Side-chain swaps in a nanobody against NPr

The target is the phosphocarrier protein NPr from Shewanella violacea.

Target sequence: MTKLERQVTICNKLGLHARAATKLAILASEFDAEITIVQGEKKASAASVLGLLMLETGMGKTITLLGKGQDADAALDAICALVDAKFDEAS

Starting nanobody, numbered sequentially along the chain: EVQLVESGGGLVQPGGSLTLSCAASGFTFSDSSMAWYRQAPGKKRELVAYIFVALVTFYMKSVKGRFTISRDNAKNSVYLQMNSLRAEDTAVYYCAALTQDAIQPYWGQGTLVTVSS

The predicted pose of the binder on its target:
Amino acid sequence: MTKLERQVTICNKLGLHARAATKLAILASEFDAEITIVQGEKKASAASVLGLLMLETGMGKTITLLGKGQDADAALDAICALVDAKFDEAS
Amino acid sequence: EVQLVESGGGLVQPGGSLTLSCAASGFTFSDSSMAWYRQAPGKKRELVAYIFVALVTFYMKSVKGRFTISRDNAKNSVYLQMNSLRAEDTAVYYCAALTQDAIQPYWGQGTLVTVSS
């Protein structure tokens, strides 16, 4: 099985906090894909709000997105777009 | 109350084009991400295209290069330009809104697109 991987840098001021993690988890759930978020030695499922918060990822940190499944490529594209859009936060 | 009203669906030949519109009310449109989904008979609903507040867009692979999502915050509207339509694009198309406080998307009632000779 080919592993899909992307890197993206957190660019919203508050980082991957509760609202941002919730938006990420909602978006990830729309795809038939298993997405894992990696930051340093920590990892979490994109579908787990608690897991995402435990990553403690802030502005300027680069995360790695690992995807597998039928929709993995689209899911990775969508999550990167959400991060690039600052999780729809003004800053 | 949140309302999303889709329009523009209809019957079109393969290779043809349609523009779908969605008029939104009952929430702060300019602070919400918007999306188009579709559901073909016997299939589960699938994401088609997504547009963020910052106008960043993304598309499912099956429509990339053929469909364009856009929004007009002054008119509280989101659009889907569909070009080079194929029979497999036949579906009910739904407008969806991801508001700042929502834990699930708000949905419109849908507009039917039929691509047939």

Every structure and binding outcome here is computed, and none has been measured.

1. A54S adds a hydroxyl to a binder CDR2 alanine that has no consistent target contact. The swap is predicted to weaken binding slightly, so the starting design remains the reference, the best design so far. The variant cannot be placed reliably on NPr, which leaves no contacts to explain the loss.

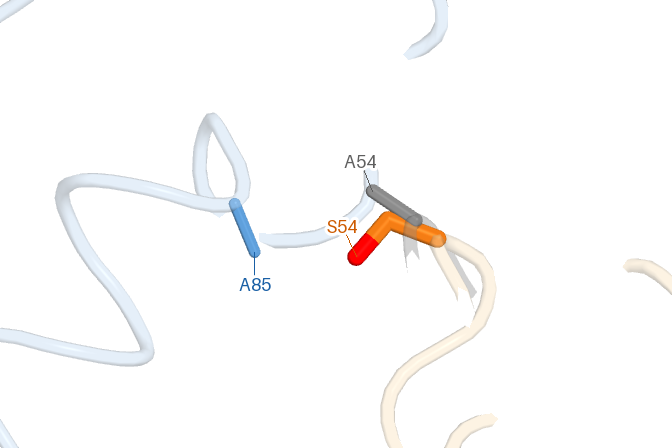
A54S near target A85, with the old side chain in gray, the new one in orange and target residues in blue. Each close-up shows one of several predicted models, with close polar atoms joined by dashes; only those that persist from model to model count as bonds in the text.

2. F58Y adds a hydroxyl to the binder CDR2 ring that rests on target A78. The predicted outcome is a gain of affinity, and this becomes the reference. Y58 lies against both D77 and A78 on a target helix, while binder M60 loses target F31 and A74. Tyrosine plausibly suits this partly polar patch because it keeps the ring and adds a polar tip.

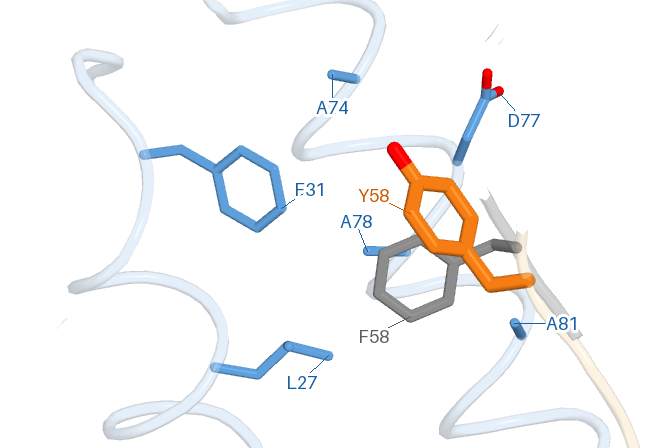
F58Y with target L27, F31, A74, D77, A78 and A81.

3. Q100E puts a charge on a binder CDR3 residue that hydrogen bonds to target K23, to the backbone of target D88 and, through its own backbone, to target R19. As far as predicted binding goes, the swap is strongly detrimental, and it is dropped. No dependable pose emerges. Glutamate might look like a good partner for lysine, but it lacks the amide's hydrogen bond donor and may be repelled by target D88.

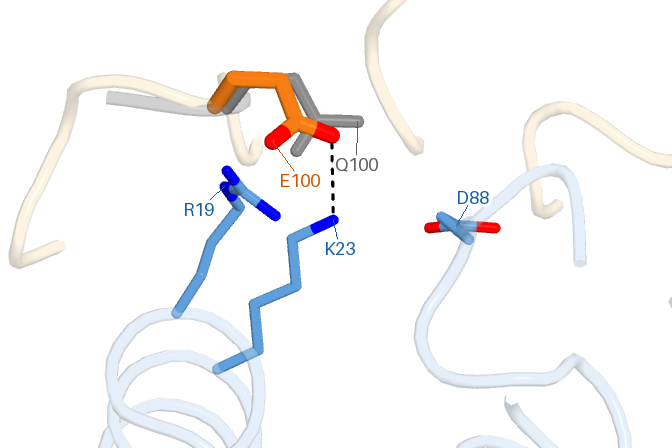
Q100E with target R19, K23 and D88.

4. A102Y enlarges a binder CDR3 alanine that only grazes target T22 and I26. We'd expect this variant to bind far more weakly than the reference, so alanine stays. Its placement on the target is uncertain, but there may be too little room for a ring against this helix.

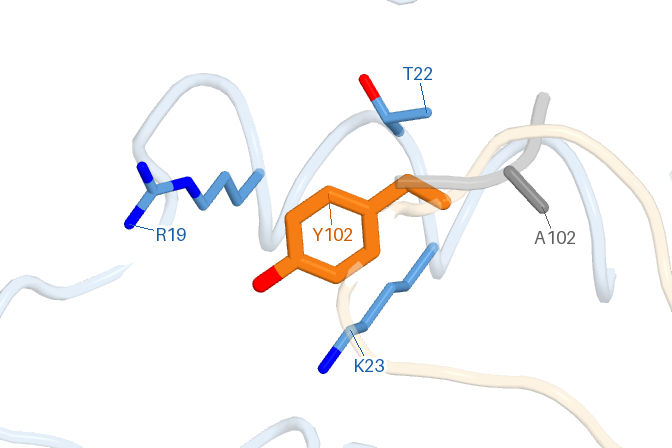
A102Y with target R19, T22 and K23.

5. S33N+Y58R changes a binder CDR1 serine that hydrogen bonds to target D88, along with the CDR2 tyrosine on target D77 and A78. In this model, the pair appears to leave the binder much worse at binding, and neither swap is kept. There is no trustworthy pose to inspect. Asparagine could spoil the hydrogen bond geometry, or arginine could lose the ring's packing, and the trial cannot separate the two.

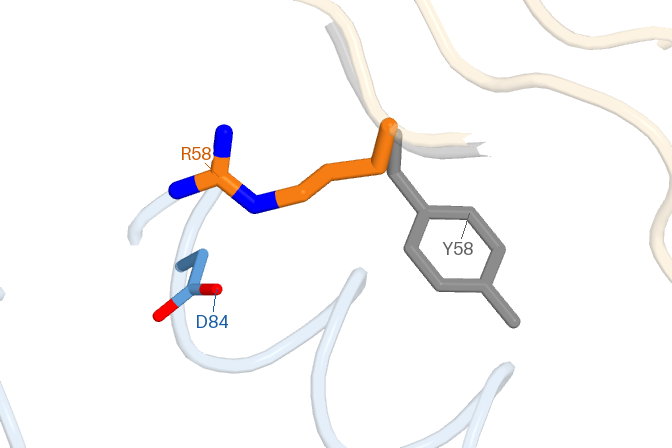
Y58R near target D84, with the old binder laid onto the new pose.

6. I103T+P105F changes two binder CDR3 residues at target I26, which the isoleucine brushes and the proline packs against. The computed verdict is greatly improved binding, and both swaps enter the reference. T103 still only skims target I26, whereas F105 spreads across target I26, L27 and E30. Broader coverage of this partly hydrophobic helix face is a likely contributor, though either swap could be responsible.

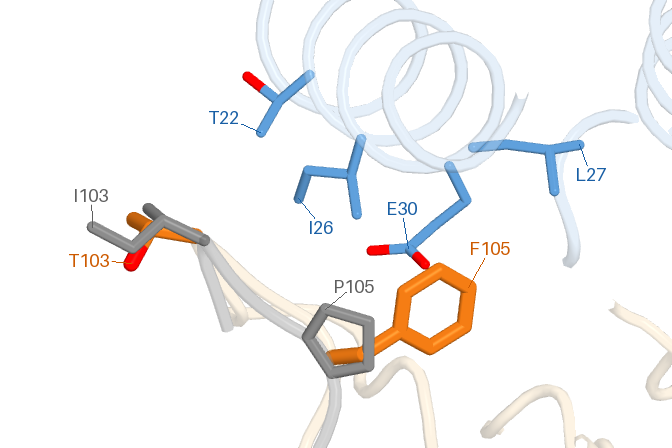
I103T+P105F with target T22, I26, L27 and E30.

7. L55G removes a binder CDR2 side chain that makes no lasting contact with NPr. It is predicted to weaken binding, so leucine stays. Glycine has no stable contact either, but binder Y50 loses target L27 and binder V56 loses target A81 and A85, while binder K44 picks up target D32. A more flexible loop may hold these CDR2 neighbours less well.

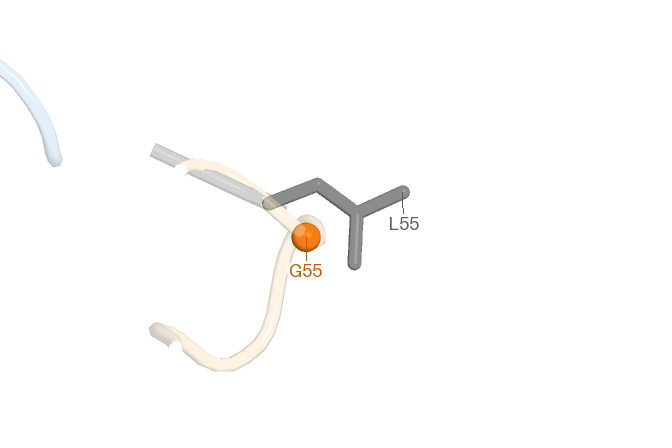
L55G, with no target residue close enough to draw.

8. F52Q replaces the binder CDR2 ring that sits against target A81, L82, A85 and D88. The predicted outcome is a large loss of affinity, and the reference stands. The variant finds no convincing position on NPr. A polar amide is probably a poor substitute for a ring on this mostly nonpolar patch.

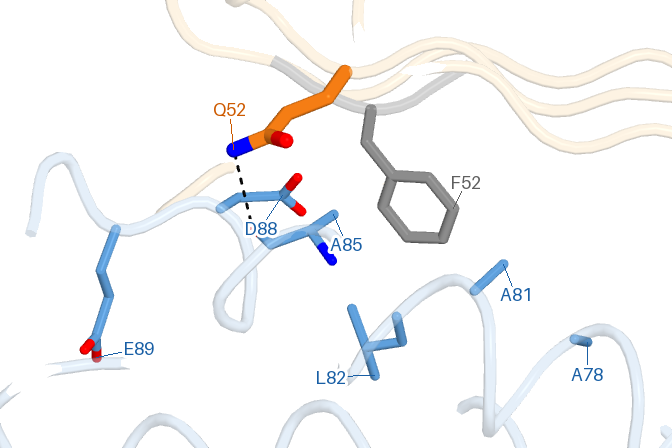
F52Q with target A78, A81, L82, A85, D88 and E89.

9. D31N neutralises a binder CDR1 residue with no regular partner on the target. For modelled binding, the swap is about neutral, and it is not carried forward. N31 has no regular partner either, which may be why it matters little. Binder K61 gains a salt bridge to target D77, and binder Q100 a backbone hydrogen bond to target R19, without evident benefit.

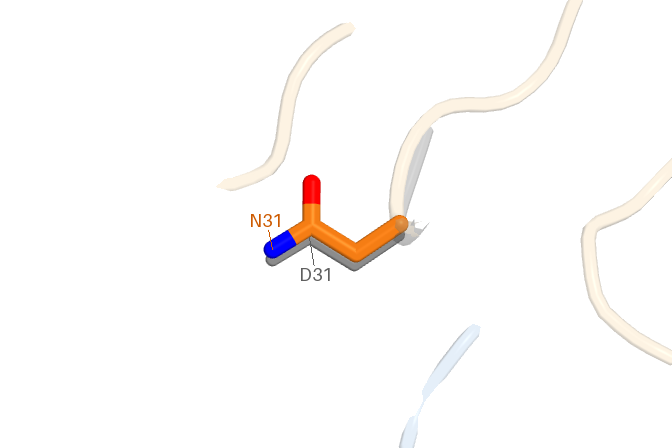
D31N, with no target residue near enough to show.

10. Y58F+Q104G takes the hydroxyl off the binder ring on target D77 and A78, and removes a CDR3 side chain that lightly touches target I26. We'd expect much weaker binding than the reference's, so both swaps are discarded. F58 contacts target A74, D77 and A78, and G104 still grazes target I26. Binder M60 gains target A74 and binder Q100 hydrogen bonds to target R19, but binder F52 loses target D88 and binder V56 loses target A81 and A85. The missing hydroxyl may matter, as trial 2 suggests, and so may a looser CDR3.

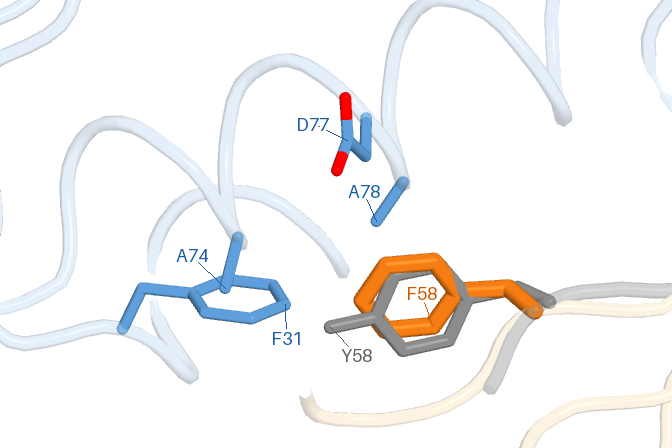
Y58F with target F31, A74, D77 and A78.

11. V56I+T103I enlarges the binder CDR2 valine on target A81 and A85, and restores isoleucine where the CDR3 threonine skims target I26. In this model, the binder appears worse at binding, and the reference is unchanged. I56 meets target D84 and A85, I103 meets target R19, T22 and K23, and binder Q100 gains hydrogen bonds to target R19. However, binder L98 loses target I26, and binder Y50 and F105 both lose target L27. That lost hydrophobic packing may outweigh the gains, though this trial alone cannot assign it to either swap.

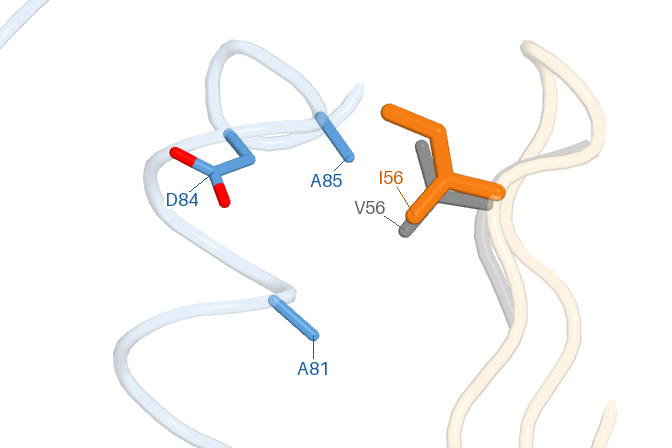
V56I with target A81, D84 and A85.

12. L98Q puts an amide in place of the binder CDR3 leucine lying against target K23 and I26. The computed verdict is sharply worsened binding, so leucine is retained. Q98 hydrogen bonds to target K23, while binder Q100 loses its bonds to target K23 and D88, and binder K61 loses its salt bridge to target D73. New contacts elsewhere with target R19, T22 and F31 do not compensate. Glutamine probably gives up useful packing and may compete with Q100 for the lysine.

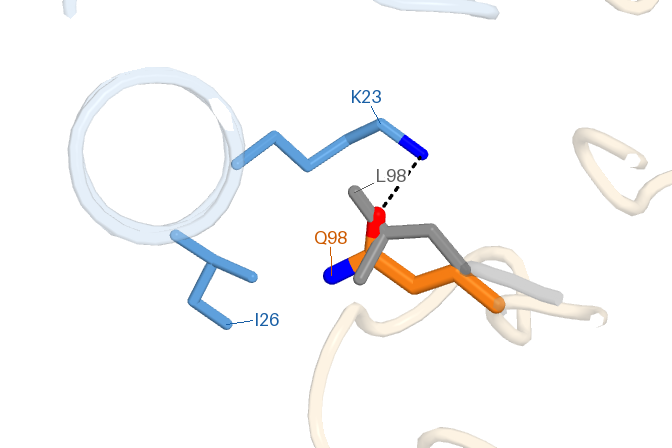
L98Q with target K23 and I26.

13. F105L trims the binder CDR3 side chain covering target I26, L27 and E30. It is predicted to leave binding about as it is, and the reference keeps phenylalanine. L105 holds target I26 and E30 but not L27, while binder K44 gains target D32 and binder Q100 a backbone hydrogen bond to target R19. A sizeable hydrophobic side chain seems sufficient here, aromatic or not.

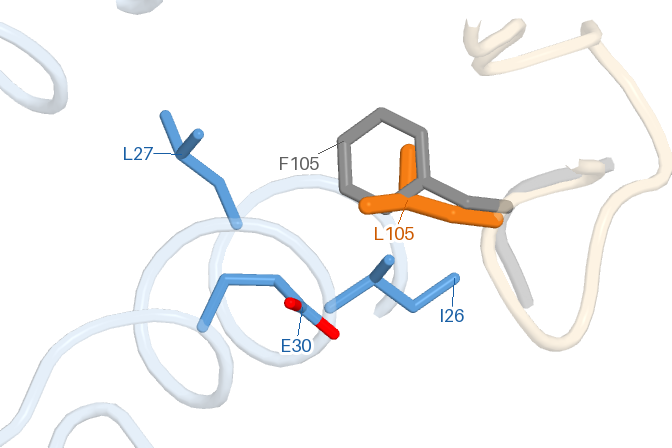
F105L with target I26, L27 and E30.

14. V56I, on its own, adds a carbon to the binder CDR2 valine on target A81 and A85. The predicted outcome is a slight gain of affinity, making this the reference. I56 shifts to target D84 and A85, and binder K44 gains target D32. The longer side chain may fit this end of the helix a little better. The result also points to T103I as the harmful swap in trial 11.

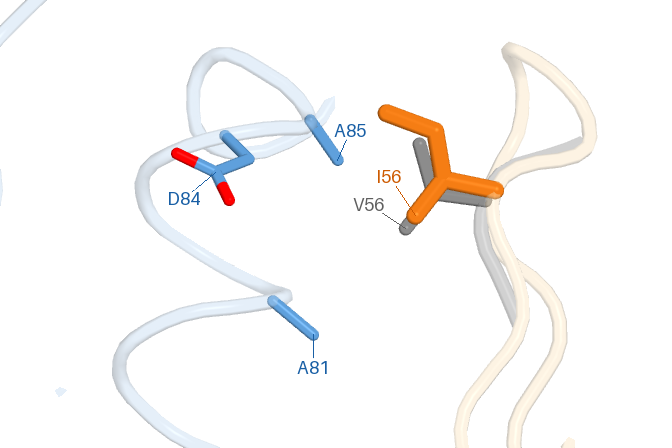
V56I alone, with target A81, D84 and A85.

The best design overall is the one from trial 14, carrying V56I+F58Y+I103T+P105F. Its modelled interface is confident, and it is predicted to bind far better than the start.

Final sequence: EVQLVESGGGLVQPGGSLTLSCAASGFTFSDSSMAWYRQAPGKKRELVAYIFVALITYYMKSVKGRFTISRDNAKNSVYLQMNSLRAEDTAVYYCAALTQDATQFYWGQGTLVTVSS

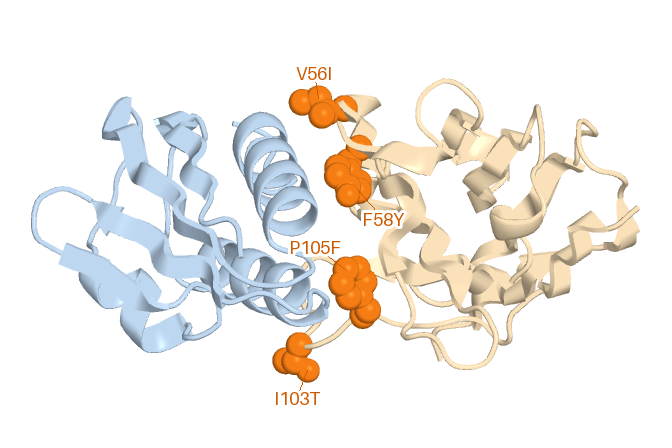
The whole final complex, with the target in pale blue, the binder in pale orange and the side chains that differ from the start as orange spheres.

For this target, the predictions favor hydrophobic packing on two helices, bordered by polar contacts. Along target D77 to A85, they favor phenylalanine at binder position 52, tyrosine at 58 and, slightly, isoleucine at 56. Along target K23 to E30, they favor leucine at binder 98 and phenylalanine or leucine at 105, with threonine preferred to isoleucine at 103. Binder S33 and Q100 supply neutral hydrogen bonding groups around target D88 and K23. Salt bridges from binder K44, R45, K61 and D101 to target D71, E30, D73 and R19, respectively, also appear, although no trial swaps those residues.

The predictions argue against glutamine at binder 52 or 98, a negative charge at 100, a bulky ring at 102 and glycine at 55. The pairs S33N+Y58R and Y58F+Q104G are also disfavored, without a clear culprit in either.